Researcher: The target is glycine cleavage system H protein: MSIPKELKYTRDHEWARLEDDGLITVGVTDYAQESLGAIVYVELPPSGEDVTQDEVFGVIESTKSVSDLFSPITGAVEESNTALIDTPQIINEDCYGYGWIMKVNIESTDELEELLSGSEYEDFLGELDDE

The starting minibinder is: HESPGERRRRFRKLVRKIFWYGGMQLAQAAKPFRDNPGRVRENLAIARVLLGRFPAKVRELVRAFL

Modelled complex:
């Protein structure tokens, strides 16, 4: 199970990366894509759409299940990864790289500091195994 | 307080969102028919999932506009 340490995480298995240009890239974790299985469908927000921390911004569907995507931060969508419309399995293949879902313009990094570190997310995943 | 010009711009954004979500759903619903043309029942099941979501998405978008 891969958990890059430089990222921030939600308890809903999303990751957030602060990019050099100040955008936040959002995707799903390796745990999430493995739990979902083969991904066949996505619903992505358009550029200019407002997203709010902990609220649904999109949908991801596998052959096994349908899951809502919850935004890790509040801001405005700069760009969604439209390659996922034709080729959603990129999420299974490279969830932290080419399988990114959206990029968001934010006003403040305060919400990022609230998110789980890689170590905190790893501990959280350990709690799920004990359940 | 919203001016008539501001409301017209918001309405154009609403229409663009409807086409954005509809276009994405249609592209994804059509892909299995191109890639796996012999799997008609499976392809129809996928399309029905998408069709079932679009009316609810449109209602959501319209309500947010109003």
């Amino acid at each position: 199970m891969s958990i890059p340490k430089e990222l921030k995480y939600t308890r809903d298995h999303e990751w957030a990366r602060l990019e050099d240009d100040g955008l936040i890239t959002v995707g799903v974790t390796d745990y999430a894509q493995e739990s979902l299985g083969a991904i066949v469908y996505v619903e992505l927000p358009p550029s200019g759409e407002d997203v709010t921390q902990d609220e649904v911004f999109g949908v991801i569907e596998s052959t096994k299940s349908v899951s809502d995507l919850f935004s890790p931060i509040t801001g405005a969508v700069e760009e969604s990864n439209t390659a996922l419309i034709d080729t959603p399995q990129i999420i299974n293949e490279d969830c932290y790289g080419y399988g990114w879902i959206m990029k968001v313009n934010i006003e403040s990094t305060d919400e990022l500091e609230e998110l789980l570190s890689g170590s905190e997310y790893e501990d959280f995943l350990g709690e799920l195994d004990d359940e | 307080h919203e001016s008539p010009g501001e409301r017209r711009r918001r309405f154009r954004k609403l229409v663009r969102k409807i086409f954005w979500y509809g276009g994405m759903q249609l592209a994804q619903a059509a892909k299995p028919f191109r890639d796996n043309p012999g799997r008609v029942r499976e392809n129809l099941a996928i399309a029905r999932v998408l069709l079932g979501r679009f009316p609810a998405k449109v209602r959501e978008l319209v309500r947010a506009f109003l």

Modeller: All structures and outcomes here are computed predictions, untested by experiment.

Researcher: What does M24L/L50W do to the binder in the first round?

Modeller: It is expected to help, and becomes the best design so far. Leu24 keeps methionine's contacts with target Glu43 and Ile85 but loses Leu44. Trp50, like the leucine, rests against target Tyr41, whose ring may suit a broader aromatic partner. Binder Gln28 also moves its hydrogen bond from the backbone of target Val42 to that of Ile85. Neither swap can be credited alone.

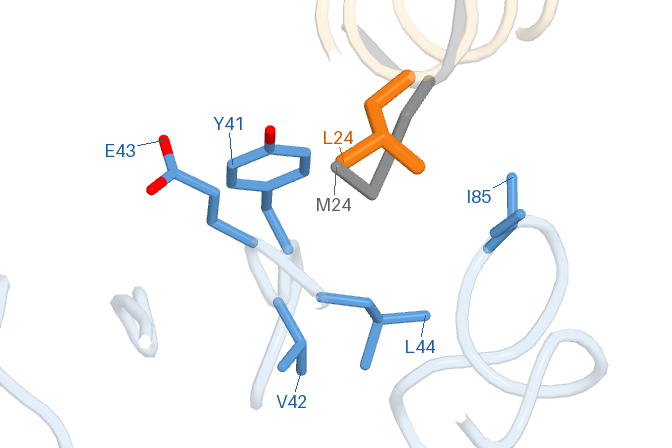
M24L, with the old side chain gray, the new one orange, and target residues including Glu43, Leu44 and Ile85 blue. In every panel, a dashed line is a polar contact in that particular model; the discussion ignores those that don't recur across predictions.

Researcher: And adding Q25F/V40F?

Modeller: That is predicted to be beneficial, so both swaps carry forward. Gln25 only brushes target Tyr41, and Phe25 brushes Tyr41 and Glu43. Binder position 40 has no lasting target contact either way, so the contacts don't explain the gain.

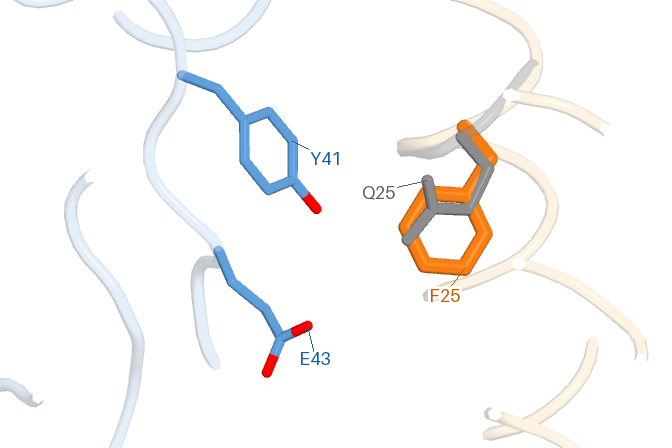
Q25F beside target Tyr41 and Glu43.

Researcher: From there, what about L24M/F25H?

Modeller: It is expected to hurt, and is dropped. Met24 adds contacts with target Tyr41 and Leu44, while His25 grazes only Tyr41. Touching more residues need not mean a better fit.

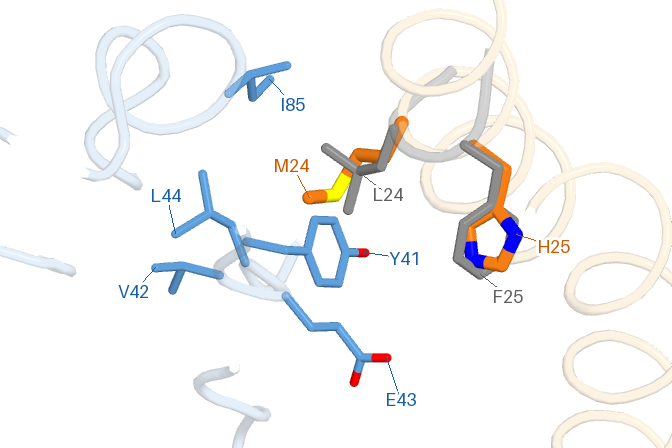
L24M/F25H near target Tyr41, Glu43, Leu44 and Ile85.

Researcher: How does W20K/W50V fare?

Modeller: It is predicted to be strongly deleterious, and the binder cannot be placed reliably. In the best design so far, Trp20 hydrogen-bonds to the target's Leu44 backbone and lies against Leu44, Pro45 and Pro46, while Trp50 meets Tyr41. A charged lysine and a small valine probably cannot replace those ring surfaces.

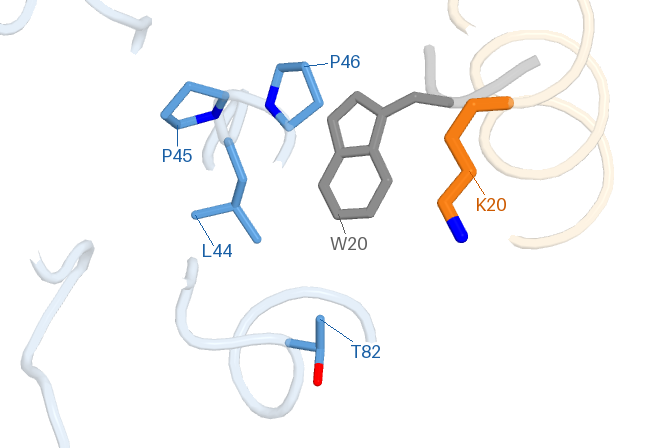
W20K, overlaid on the earlier design's pose, with target Leu44, Pro45 and Pro46.

Researcher: What about K13S/F25V?

Modeller: The prediction is neutral, so the best design so far stands. Lys13 loses a faint contact with target Gly48, position 25 loses its light touch on Tyr41 and Glu43, and binder Leu24 gains target Leu44. Those glancing contacts appear dispensable.

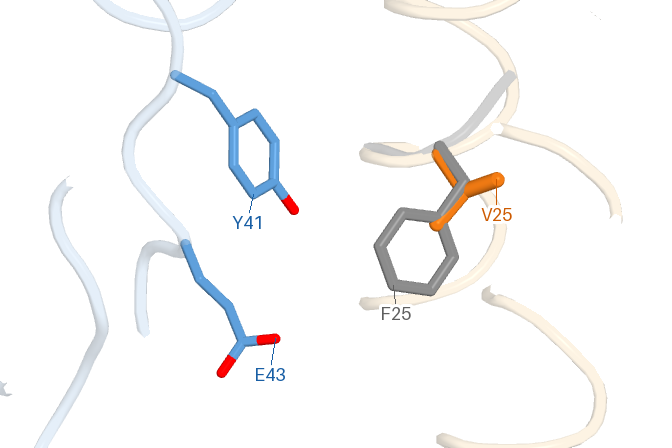
F25V with target Tyr41 and Glu43.

Researcher: And W20Y/F25I?

Modeller: This is also predicted to be neutral, and isn't kept. Tyr20 covers the same target loop as tryptophan, retaining the Leu44 backbone hydrogen bond and adding one to the Pro45 backbone. Ile25 makes no persistent contact. Either aromatic with a hydrogen-bond donor seems to suit this loop.

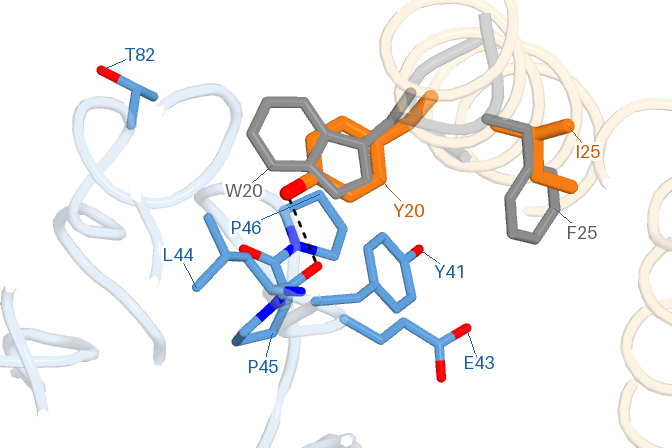
W20Y/F25I near target Tyr41, Leu44, Pro45 and Pro46.

Researcher: What happens with L24M/F25Q?

Modeller: Restoring these starting residues is expected to hurt badly. Met24 adds target Leu44 to leucine's contacts, and Gln25 hydrogen-bonds to target Tyr41, which phenylalanine only skims. The contacts leave the loss unexplained.

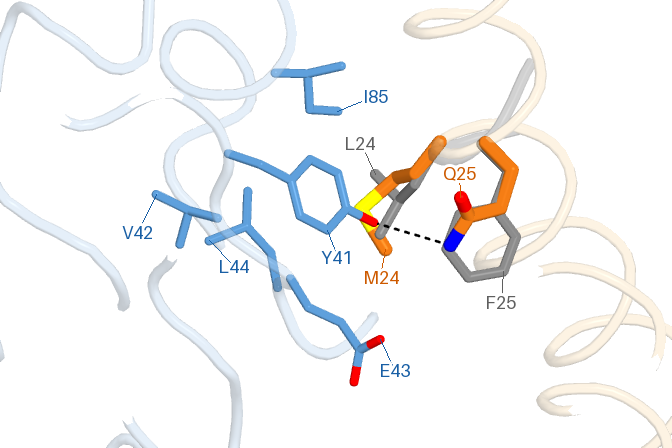
L24M/F25Q beside target Tyr41, Glu43, Leu44 and Ile85.

Researcher: How about W50V/R53N?

Modeller: That is predicted to be severely deleterious, with no dependable placement on the target. It removes both the ring lying against target Tyr41 and the charge pairing with target Glu61, so the binder's second helix plausibly loses its hold.

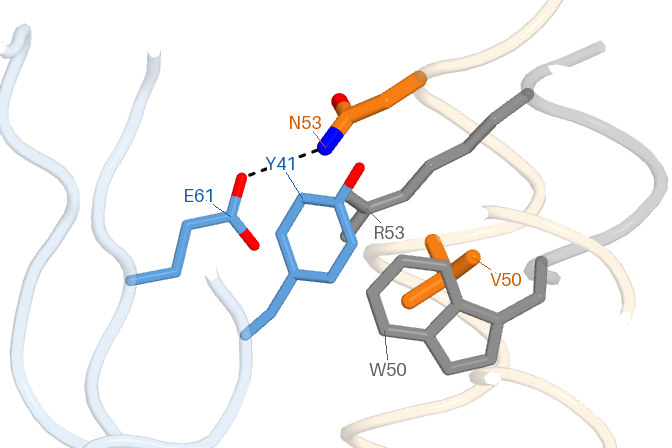
W50V/R53N with target Tyr41 and Glu61.

Researcher: What does F25W/R53D give?

Modeller: It is expected to hurt greatly. Trp25 hardly reaches target Tyr41, Asp53 loses arginine's salt bridge to target Glu61, and binder Leu24 leaves target Glu43. Putting a negative charge near an acidic surface is a likely cause, though this round doesn't isolate it.

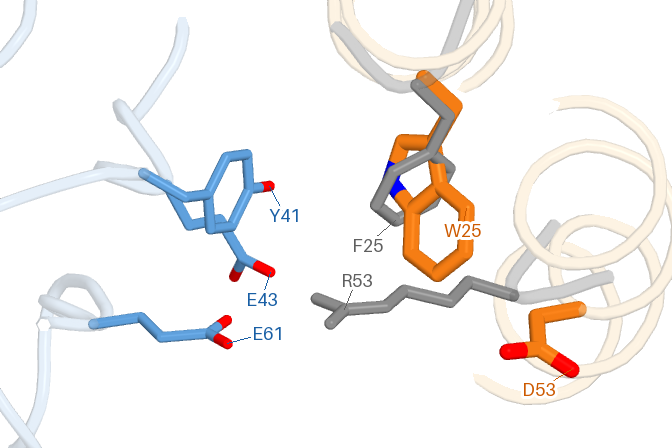
F25W/R53D near target Tyr41, Glu43 and Glu61.

Researcher: And D35E/W50L?

Modeller: The pair is predicted to be strongly deleterious. Neither acid at binder position 35 steadily touches the target. Leu50 still meets target Tyr41, but binder Gln28 switches its backbone partner from target Ile85 back to Val42. Tryptophan's bulk may support a better seating of the binder.

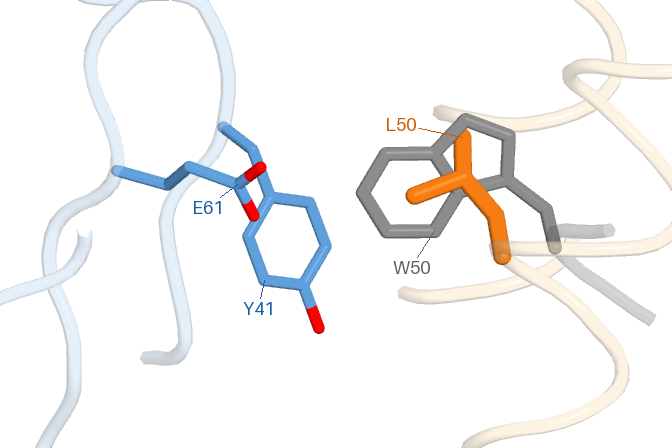
W50L beside target Tyr41 and Glu61.

Researcher: What comes of Q28L/R39K?

Modeller: It is expected to hurt considerably. Leu28 sits against target Tyr41 and Ile85 but cannot make glutamine's hydrogen bond to the Ile85 backbone, which may be the cost. Binder loop position 39 stays off the interface. Other contacts also rearrange, clouding the cause.

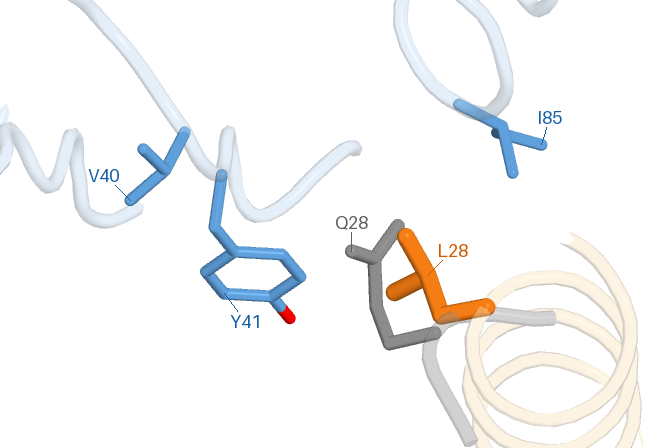
Q28L with target Val40, Tyr41 and Ile85.

Researcher: How does K17S/W50L compare?

Modeller: It is predicted to be deleterious. Ser17 gives up lysine's salt bridge to target Glu49, merely grazing that residue and Pro46. Leu50 stays on target Tyr41, but binder Gln28 again loses its hydrogen bond to target Ile85. Either swap could contribute.

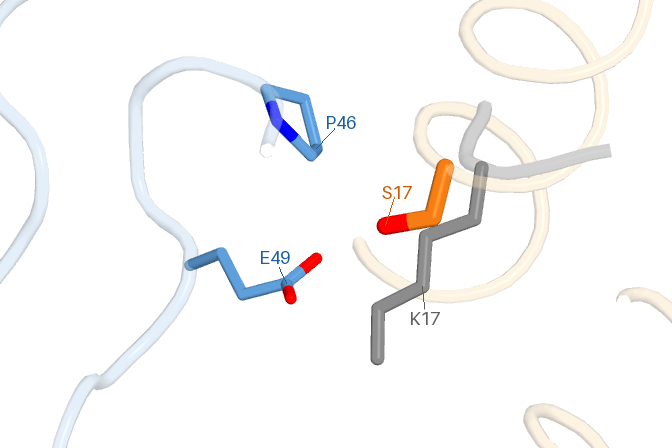
K17S near target Pro46 and Glu49.

Researcher: What about W20M/L24Y?

Modeller: This is expected to hurt severely, and no trustworthy pose emerges. Methionine lacks Trp20's ring and its donor for the target's Leu44 backbone, while tyrosine may crowd the space Leu24 fills by target Glu43 and Ile85.

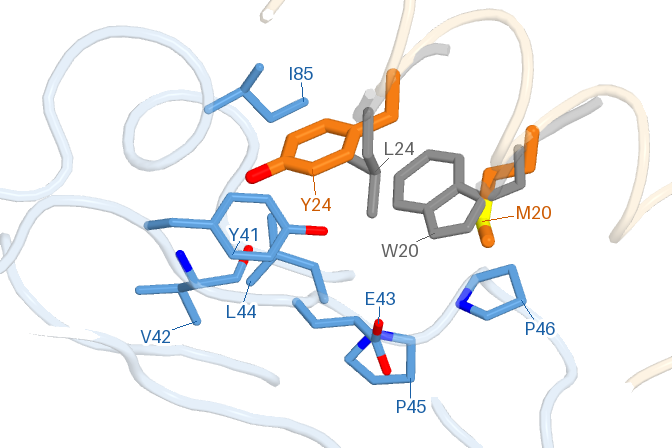
W20M/L24Y, overlaid on the earlier design's pose, with target Glu43, Leu44, Pro46 and Ile85.

Researcher: And L24Q/Q28R?

Modeller: The prediction is strongly deleterious. Gln24 hydrogen-bonds to the target backbone at Leu44, and Arg28 at Val40, and both touch Ile85. However, leucine's contact with Glu43 is gone, as are Gln28's Tyr41 contact and Ile85 hydrogen bond. The new polar contacts apparently don't compensate.

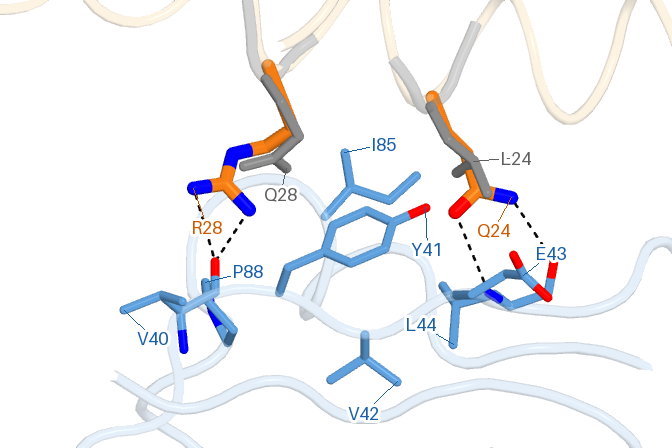
L24Q/Q28R among target Val40, Tyr41, Glu43, Leu44 and Ile85.

Researcher: What does K17S/K31R do?

Modeller: It is expected to hurt. Ser17 again forfeits the bridge to target Glu49. Lys31 leans on target Asp86 and hydrogen-bonds to its backbone, whereas Arg31 bonds to the backbone of target Val40. Keeping a charge doesn't guarantee keeping its partner.

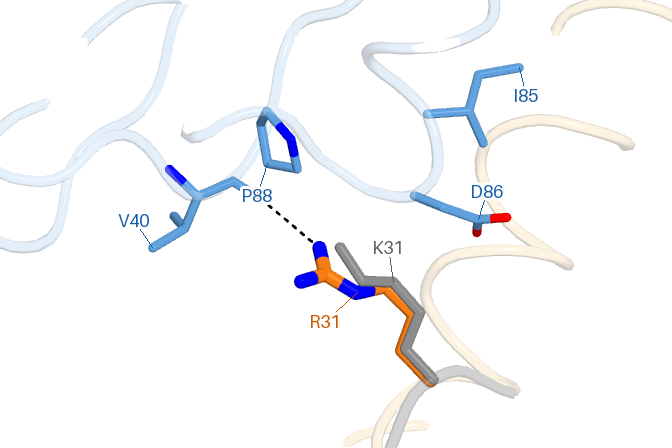
K31R beside target Val40, Ile85 and Asp86.

Researcher: How about F25M/K31N?

Modeller: That is predicted to be highly deleterious. Met25 loses phenylalanine's faint contacts, and Asn31 trades target Asp86 for a hydrogen bond to the Ile85 backbone. Since position 25 also loses its contacts in the neutral rounds, removing lysine's reach and charge is the likelier cause.

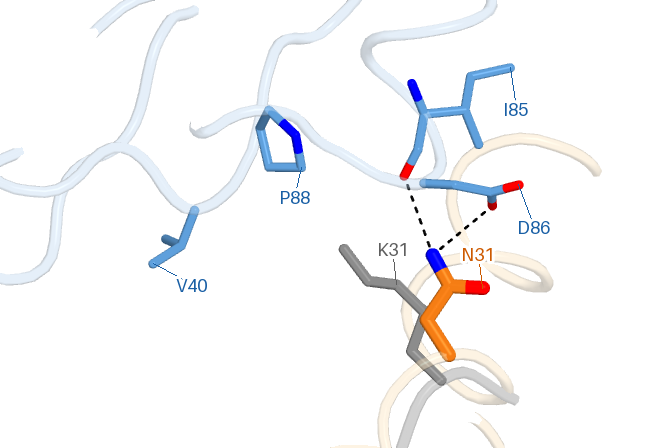
K31N near target Ile85 and Asp86.

Researcher: And Q28R/K57R?

Modeller: It is expected to hurt badly. Arg57 preserves lysine's salt bridge to target Glu43. Arg28 stays against target Tyr41 but loses the Ile85 hydrogen bond, and binder Lys31 no longer nestles against target Asp86. This points toward position 28, without isolating it.

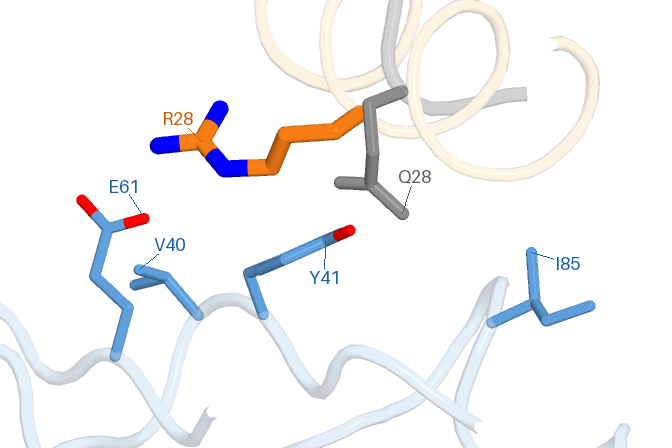
Q28R with target Val40, Tyr41, Glu61 and Ile85.

Researcher: Which design is best overall?

Modeller: The one carrying M24L/Q25F/V40F/L50W, which together are expected to help greatly over the start and give a confidently modelled interface: HESPGERRRRFRKLVRKIFWYGGLFLAQAAKPFRDNPGRFRENLAIARVWLGRFPAKVRELVRAFL

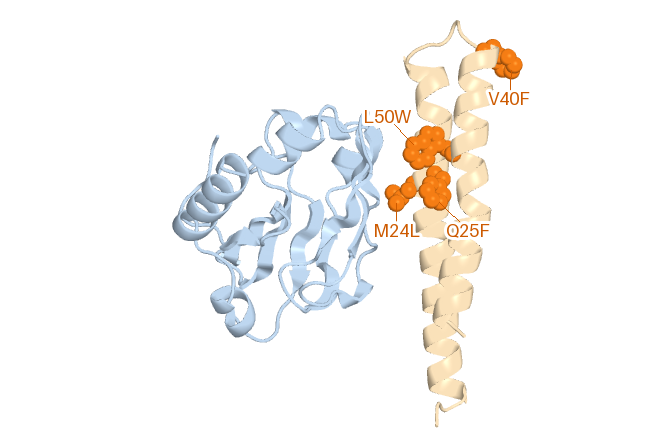
The final complex, with the target pale blue, the binder pale orange, and side chains changed from the start as orange spheres.

Researcher: So what does this target want from a binder?

Modeller: The predictions favor aromatic and nonpolar packing bordered by positive charges. On the binder's first helix, that means tryptophan or tyrosine at 20 for the target's Leu44 to Pro46 loop, Tyr21 against Glu43 and Pro46, leucine at 24 against Glu43 and Ile85, and glutamine at 28 for the Ile85 backbone. On the second helix, they favor tryptophan at 50 against target Tyr41.

Binder Lys17, Arg34, Arg53 and Lys57 form modelled salt bridges with target Glu49, Asp86, Glu61 and Glu43 respectively, and binder Lys31 reaches the Asp86 backbone. Binder position 25 appears to accept phenylalanine, valine or isoleucine.

Because the swaps come in pairs, each preference is an inference. With that caution, the predictions argue against losing the rings at binder positions 20 and 50, replacing Leu24, Gln28 or Lys31, and removing the positive charge at 17 or 53.